Refining a nanobody against a putative pre-16S rRNA nuclease

The target was a putative pre-16S rRNA nuclease from a Vulcanimicrobiota bacterium, possibly a single domain of that protein, and the binder was a 118-residue nanobody. The structures and binding outcomes described here were all computed, with no affinity measurement behind them.

Target sequence: MIMALDVGSRRIGVAIAQRGSQLAIPLATIERGSRRDDLAQIQRYLDSYAVDELVIGDPLTLAGERGVAARAMDSFVEEVRRIFGGAIHRVDERMTTAQATKTLIAADVSRRKRRGIVDRMAAALILETFLATRRFDS

Starting nanobody: QVQLVESGGGLVQAGGSLRLSCVVSGSIPSNYIGGWYRQAPGKQRELVAAISSSGGTLYVDSVKGRFTISKDNAKKTVYLQMNSLKPEDTADYFCNLDQFDYDLTDVWGQGTQVTVSS

Computed backbone of the complex, before any changes:
Amino acid sequence: MIMALDVGSRRIGVAIAQRGSQLAIPLATIERGSRRDDLAQIQRYLDSYAVDELVIGDPLTLAGERGVAARAMDSFVEEVRRIFGGAIHRVDERMTTAQATKTLIAADVSRRKRRGIVDRMAAALILETFLATRRFDS
Amino acid sequence: QVQLVESGGGLVQAGGSLRLSCVVSGSIPSNYIGGWYRQAPGKQRELVAAISSSGGTLYVDSVKGRFTISKDNAKKTVYLQMNSLKPEDTADYFCNLDQFDYDLTDVWGQGTQVTVSS
């Protein structure tokens, strides 16, 4: 399995796909706590779905610069590396529909939608972008 | 407005088969993912299989080659054919529908129990 993470300040969206497929499934949302608790929840998903590749969104600025958020993500990825020995891929979130979708949903969400749904759907869109890129490279 | 009703669970011997049905009431979105999840006592709910509106499928490794997910658009139904059942397949099975259209929502059924005796 390939797993994608959409790492936000309060929640982590989780999606999965099978190797060789273009179908990404929004799987779950992790409510963030301590770094240790977050990694423990990620570990459970990695093990439960026999994940061998991980895809993480890269929060670049609009100009493509690595800001504070991107450097904080680098630290988080280093900690994930300690619990996960498979490949870790970074995807520029500016190149996905996930960021546009989050923005549109944030405008509407106050009345009808749970925030957890948005996060796992965004993870699925990140994963779809990665799968599309891999298909063209193969 | 959309509701899901699961059926087809029950008690079956190891090696047996069951067919689960998930009937969708209300309007089915044009862009969706239907899924079957299961939860054993004291365990986290886990994905079993998923099917997209375009017919793409995903199976977790523990059920590949034994389970088949399908849909019938005319009947508004998502199926899970479960063959070669094992005691570790014992769980509550839940149907889910995720909408990717403008109104991102999910819907869950109430579940149907599957018990596989050895």

Residues are numbered sequentially along each chain, not by an antibody scheme. The starting design sat across two patches. On the first, built largely from strands, the nanobody's Ile33 (CDR1) and Ala50 (CDR2) rested on target Ile25, with Ser52 against target Leu23. Binder Leu58 (CDR2) lay among target Met1, Ile16, Ala17, Gln18 and Ile25, and the neighboring Tyr59 made a backbone hydrogen bond to that Gln18. Framework residues Leu47 and Val60 met target Tyr49.

CDR3 covered the second, mostly helical patch. Its Asp98, Phe100 and Leu104 gathered around target Met121, while its Asp106 lay against target Ile117 and formed a salt bridge with Arg120. This design served as the first lead.

1. The first trial made the swap Asp103→Tyr in CDR3, where the aspartate had no lasting contact with the target. The calculation favored it, and the variant became the current lead. The tyrosine only grazed target Arg112, too slight a contact to explain the gain.

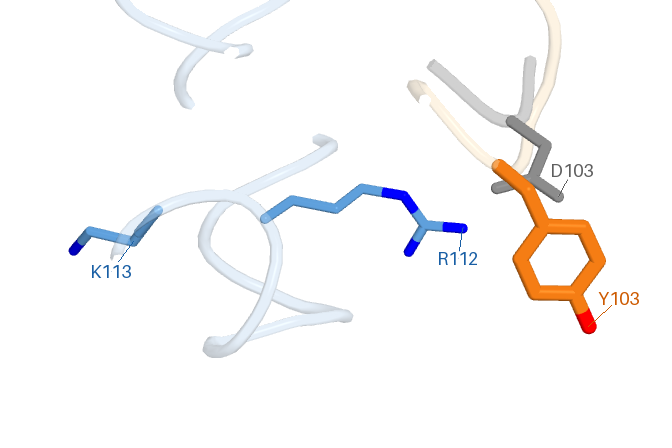
Asp103→Tyr near target Arg112 and Lys113, with the old side chain in gray, the new one in orange and target residues in blue. Dashes in these pictures mark polar contacts in a single prediction; the description keeps to bonds found in a majority of the models.

2. Asp98→Met/Gln99→Leu/Leu104→Gly altered CDR3 again. Asp98 had rested on target Met121 and Gln99 had brushed it, while Leu104 lay against target Ile105 and Met121 and made a backbone hydrogen bond to Arg112. The calculation was indifferent, so the lead stayed. Met98 settled on target Pro26, Leu99 found no stable partner, and Gly104 just reached target Ile117. Binder Tyr102 also lost a hydrogen bond to target Asp108. The methionine's new packing may have offset these losses.

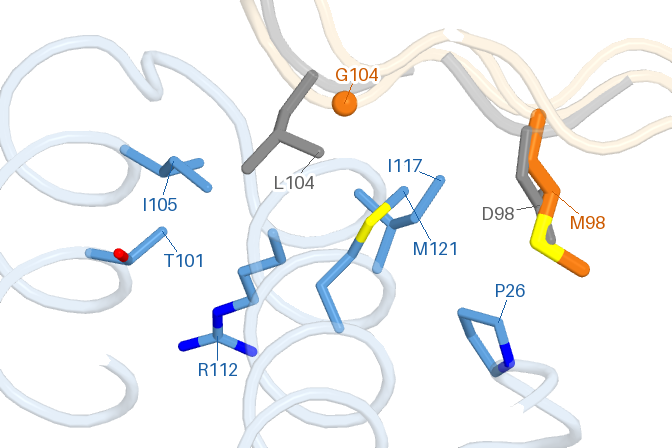
Leu104→Gly and Asp98→Met, with target Pro26, Thr101, Ile105, Arg112, Ile117 and Met121.

3. Next came Tyr59→Ala/Tyr103→Pro/Asp106→Glu. Tyr59 had bonded to target Gln18 through its backbone, Tyr103 had skimmed Arg112, and Asp106, beside Ile117, had paired with Arg115 and Arg120. The set was neither favored nor disfavored and was not kept. Ala59 retained the bond, which needs no particular side chain, and Pro103 leaned on target Arg114. Glu106 held on to Ile117 and Arg120 but not Arg115, and binder Asp98 gained a salt bridge to Arg120. Although binder Leu58 lost target Ile16, the main polar links survived, which probably explains the even result.

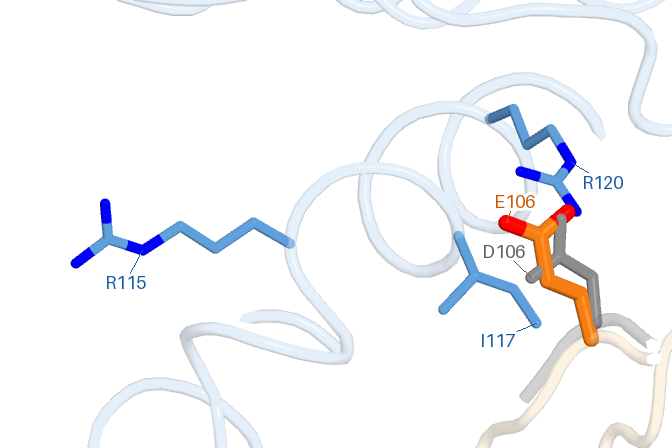
Asp106→Glu beside target Arg115, Ile117 and Arg120.

4. In Asp98→Met/Phe100→Leu/Thr105→Gly, the outgoing aspartate had contacted target Met121, the phenylalanine Pro26 and Met121, and the threonine only the fringes of Arg112 and Ile117. This combination was favored by the calculation, and all three swaps were carried forward. Met98 lay against target Pro26 and Ile117, Leu100 kept Met121, and Gly105 lightly touched Arg114 and Ile117. The gain came despite lost contacts between binder Leu47, Tyr102 and Leu104 and target Ile16, Asp108 and Ile105, respectively. Methionine plausibly suited this greasy surface better than a carboxylate, but it had also appeared in the neutral trial 2 and cannot be credited alone.

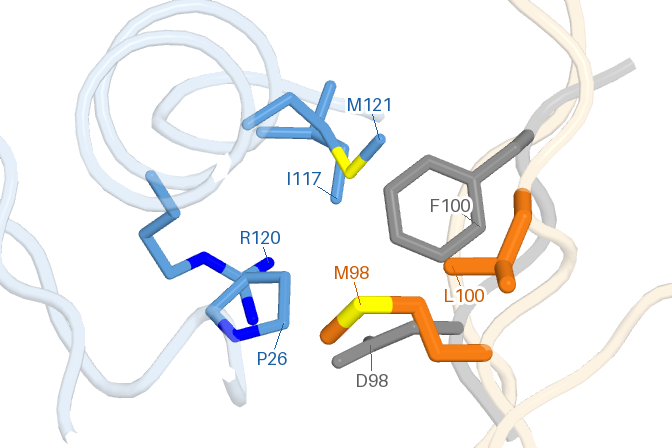
Asp98→Met and Phe100→Leu among target Pro26, Ile117, Arg120 and Met121.

5. Asp106→Tyr replaced the CDR3 residue that formed the salt bridge with target Arg120. The calculation strongly disfavored it. The tyrosine stacked against Arg120 and hydrogen-bonded to it, and binder Leu47 regained target Ile16, yet these contacts did not compensate. As this was a lone swap, it suggests that a negative charge matters here, although the ring's bulk may also have hurt.

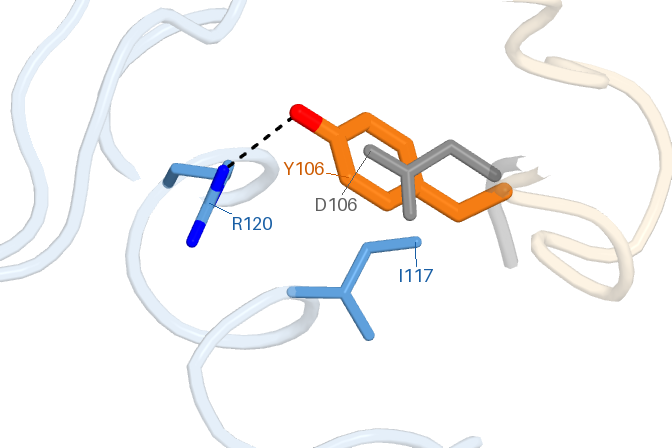
Asp106→Tyr next to target Ile117 and Arg120.

6. Leu104→Thr changed a CDR3 side chain that, in the current lead, rested on target Arg114. The prediction hardly moved, and the leucine stayed. Threonine made only glancing contact with target Lys113, so the leucine's packing on the arginine seems to have been worth little.

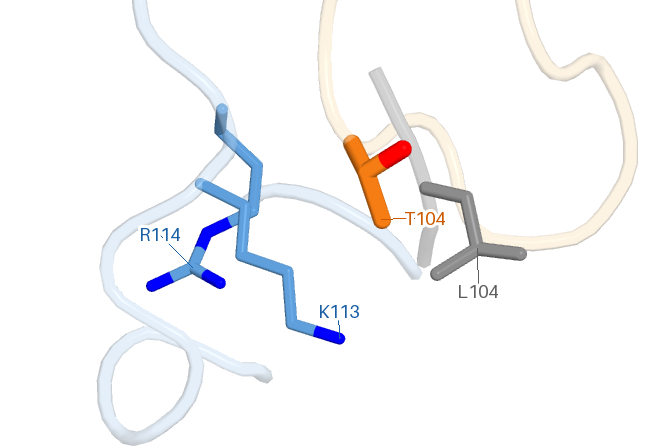
Leu104→Thr with target Lys113 and Arg114.

7. Leu104→His replaced the same leucine, again starting from its contact with target Arg114. Calculation placed the variant about level with the lead, which was retained. Histidine brushed target Ile117, and binder Tyr102 picked up target Ile105. In this loop shape, position 104 apparently tolerated quite different side chains because none was closely held.

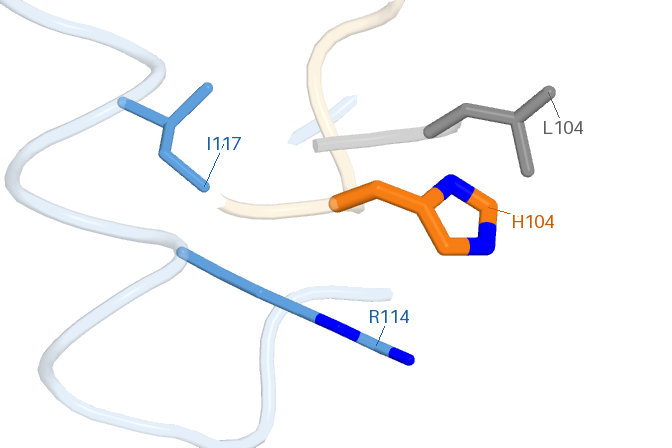
Leu104→His with target Arg114 and Ile117.

8. Ala50→Ile enlarged the CDR2 residue that sat on target Ile25. It was heavily disfavored, and the nanobody could no longer be placed reliably on the target. The alanine's methyl group probably filled the available room, so a branched side chain would have pushed the surfaces apart despite being hydrophobic.

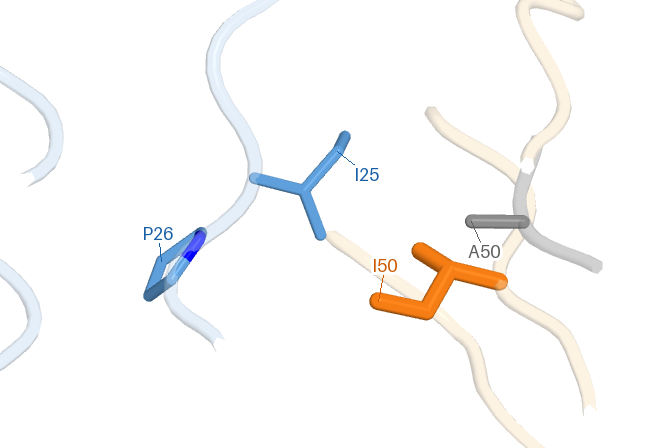
Ala50→Ile by target Ile25 and Pro26.

9. Ala50→Met/Gly105→Tyr/Asp106→Asn involved both patches. Ala50 had met target Ile25, Gly105 had skirted Arg114 and Ile117, and Asp106 had paired with Arg120. The calculation disfavored the trio by a wide margin and gave no dependable binding arrangement. Crowding at position 50 and loss of charge at 106 would both fit earlier trials, but their shares, and that of Tyr105, could not be separated.

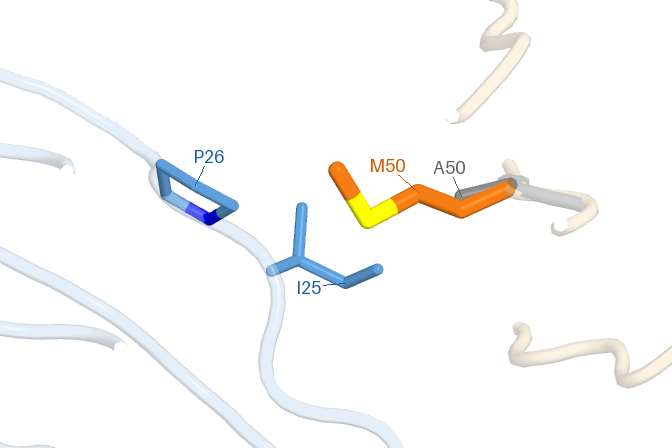
Ala50→Met near target Ile25 and Pro26, with the variant superimposed on the earlier design's pose.

10. Ile33→Tyr/Leu58→Trp/Asp106→Tyr introduced three aromatic residues. Ile33 had contacted target Ile25, Leu58 had nestled among Met1, Ile16, Ala17, Gln18 and Ile25, and Asp106 had held Arg120. This variant too was sharply disfavored, and its placement was uncertain. The rings at 33 and 58 may have overfilled the strand patch, but Asp106→Tyr had been very costly by itself, so neither could be judged individually.

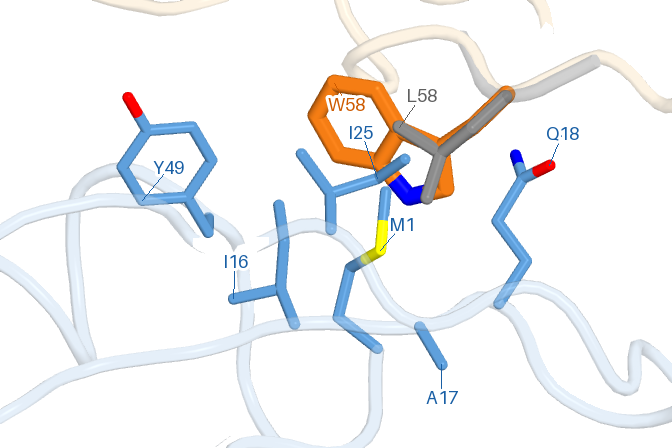
Leu58→Trp, overlaid on the earlier design's pose, with target Met1, Ile16, Ala17, Gln18, Ile25 and Tyr49.

11. Asp101→Gly/Leu104→Pro/Asp106→Glu lay wholly within CDR3. Asp101 had lacked a consistent partner, Leu104 had leaned on target Arg114, and Asp106 had bridged to Arg120. The calculation favored the result, which took over as the current lead. Pro104 tucked in among target Ile105, Arg114, Ile117 and Met121, with a backbone hydrogen bond to Arg114. Glu106 preserved the salt bridge and added packing on Ile117, while Gly101 came lightly against Ile105 and Met121. A flexible glycine and a rigid proline may together have let the loop fit the helices more closely, though no swap was tested alone.

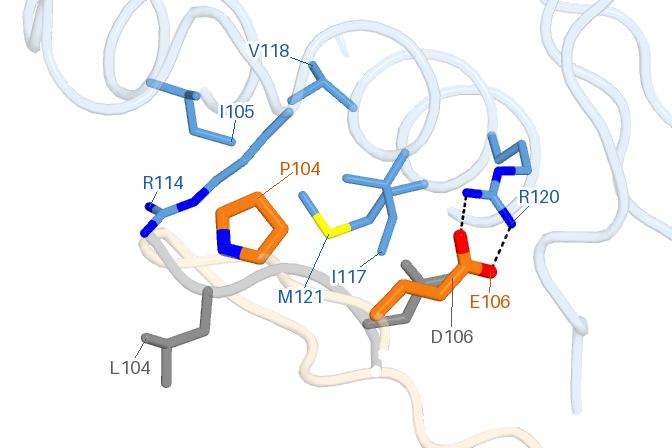
Leu104→Pro and Asp106→Glu amid target Ile105, Arg114, Ile117, Val118, Arg120 and Met121.

12. Leu58→Asn/Tyr102→Asp/Pro104→Thr put polar residues at three contact points. Leu58 had occupied its strand niche and Pro104 its new helical one, while Tyr102 had lain on target Thr101 and Leu104, with a backbone hydrogen bond to Arg111. The change was disfavored by the calculation. Asn58 hydrogen-bonded to target Ser21 and the backbone of Gln18 and Leu23, but gave up Met1 and Ile16. Asp102 made no lasting contact, and Thr104 kept only Ile117 and the bond to Arg114. Binder Ile33 slid from target Ile25 to Leu23. The added hydrogen bonds apparently could not repay the lost nonpolar packing.

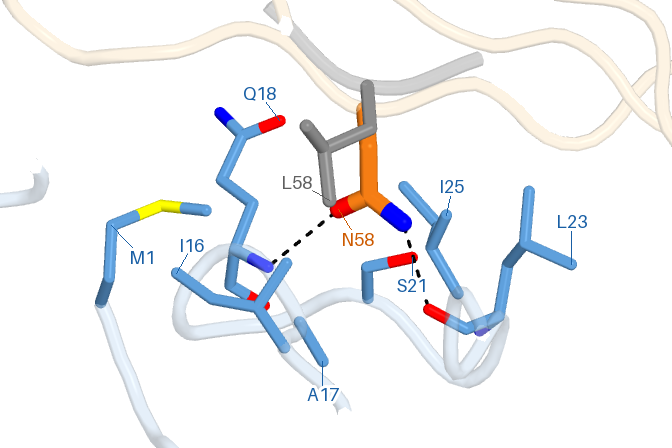
Leu58→Asn with target Met1, Ile16, Ala17, Gln18, Ser21, Leu23 and Ile25.

13. With Leu58→Gly/Met98→Tyr/Gly105→Tyr, the residues replaced were the leucine in the strand niche, the methionine on target Pro26 and a glycine that grazed Ile117. The calculation came out strongly against the variant. Gly58 merely skimmed target Gln18 and Leu23, Tyr98 covered Pro26 and Met121, and Tyr105 found no regular partner. Binder Ile33 again moved from target Ile25 to Leu23, and Pro104 lost its hold on target Arg114. Emptying the niche was a likely cause, perhaps compounded by disturbance of CDR3.

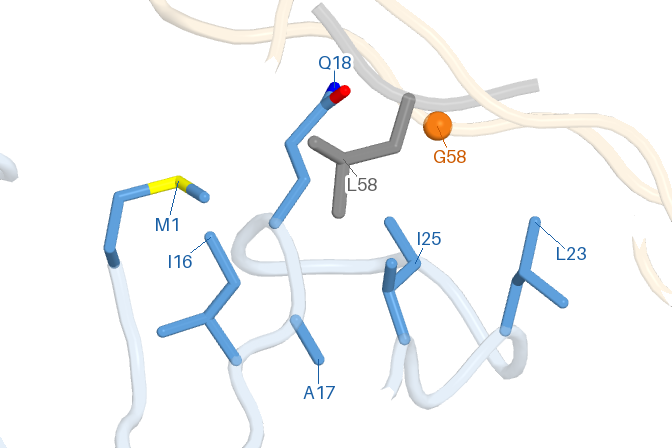
Leu58→Gly with target Met1, Ile16, Ala17, Gln18, Leu23 and Ile25.

14. Gly101→Glu/Pro104→Phe/Glu106→Ser revisited the positions of trial 11. Gly101 had been near target Ile105 and Met121, Pro104 had sat among those residues, Arg114 and Ile117, and Glu106 had engaged Ile117 and Arg120. This set was greatly disfavored. The nanobody shifted, none of the new residues kept a stable contact, and binder Tyr102 left target Leu104. Losing the loop's fit and its salt bridge at once probably undid its grip on the helices.

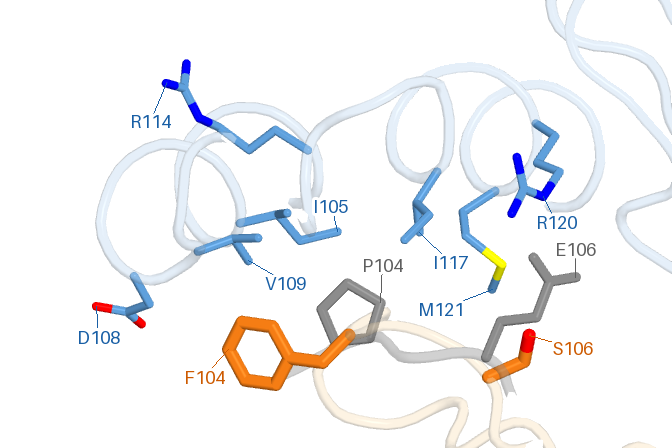
Pro104→Phe and Glu106→Ser, with target Ile105, Asp108, Val109, Arg114, Ile117, Arg120 and Met121.

15. Gly56→Gln added a side chain in CDR2, where the glycine had only just reached target Leu23. The calculation showed no real preference, and the lead was unchanged. Glutamine did pack against Leu23, but this contact, probably at the exposed rim, seemed to add little.

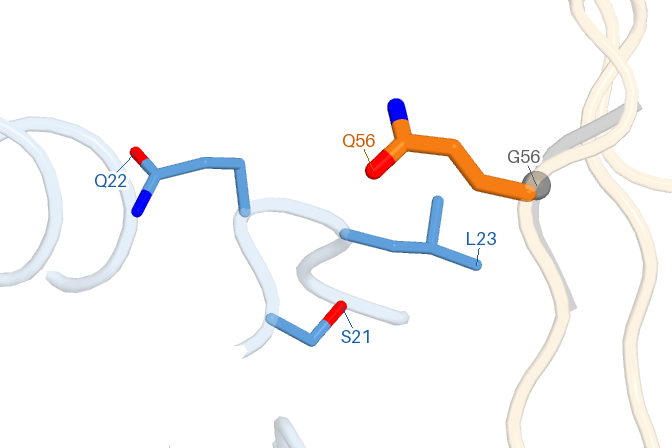
Gly56→Gln near target Ser21, Gln22 and Leu23.

The best design overall was the lead from trial 11. It carried Asp98→Met/Phe100→Leu/Asp101→Gly/Asp103→Tyr/Leu104→Pro/Thr105→Gly/Asp106→Glu, all in CDR3, and its Tyr103 now rested on target Arg111. The calculation strongly favored it over the start and modelled its interface with confidence.

Final nanobody: QVQLVESGGGLVQAGGSLRLSCVVSGSIPSNYIGGWYRQAPGKQRELVAAISSSGGTLYVDSVKGRFTISKDNAKKTVYLQMNSLKPEDTADYFCNLMQLGYYPGEVWGQGTQVTVSS

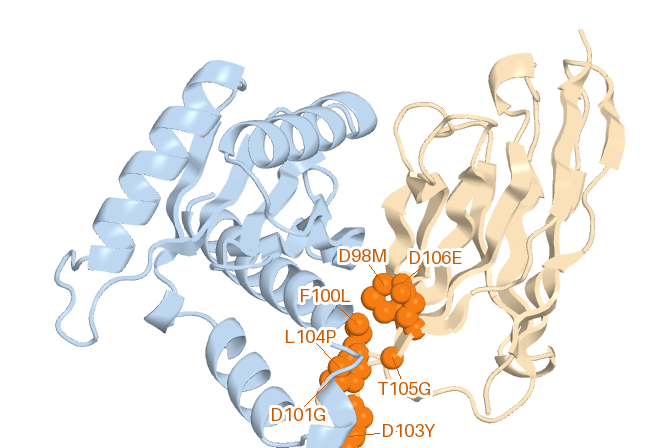
The whole final complex, with the target in pale blue, the nanobody in pale orange and side chains that differ from the start as orange spheres.

On this target's strand patch, the predictions favor snug aliphatic packing: binder Ile33 and a small Ala50 over target Ile25, and Leu58 in the niche by target Met1 and Ile16. Binder Leu47 and Val60 on target Tyr49, and the backbone bond from position 59 to target Gln18, complete that patch. For CDR3, they favor Met98 on target Pro26, Tyr102 and Tyr103 along the helix bearing target Thr101 and near Arg111, and a compact Pro104, accompanied by glycines at 101 and 105, against target Ile105, Arg114, Ile117 and Met121. Position 106 is predicted to need an acidic side chain facing target Arg120.

The clearest things to avoid, each backed by a single swap, are added bulk at 50 and a neutral ring in place of the acid at 106. Combined swaps also argue, less firmly, against a polar, absent or oversized side chain at 58 and against giving up the packing of Tyr102 and Pro104.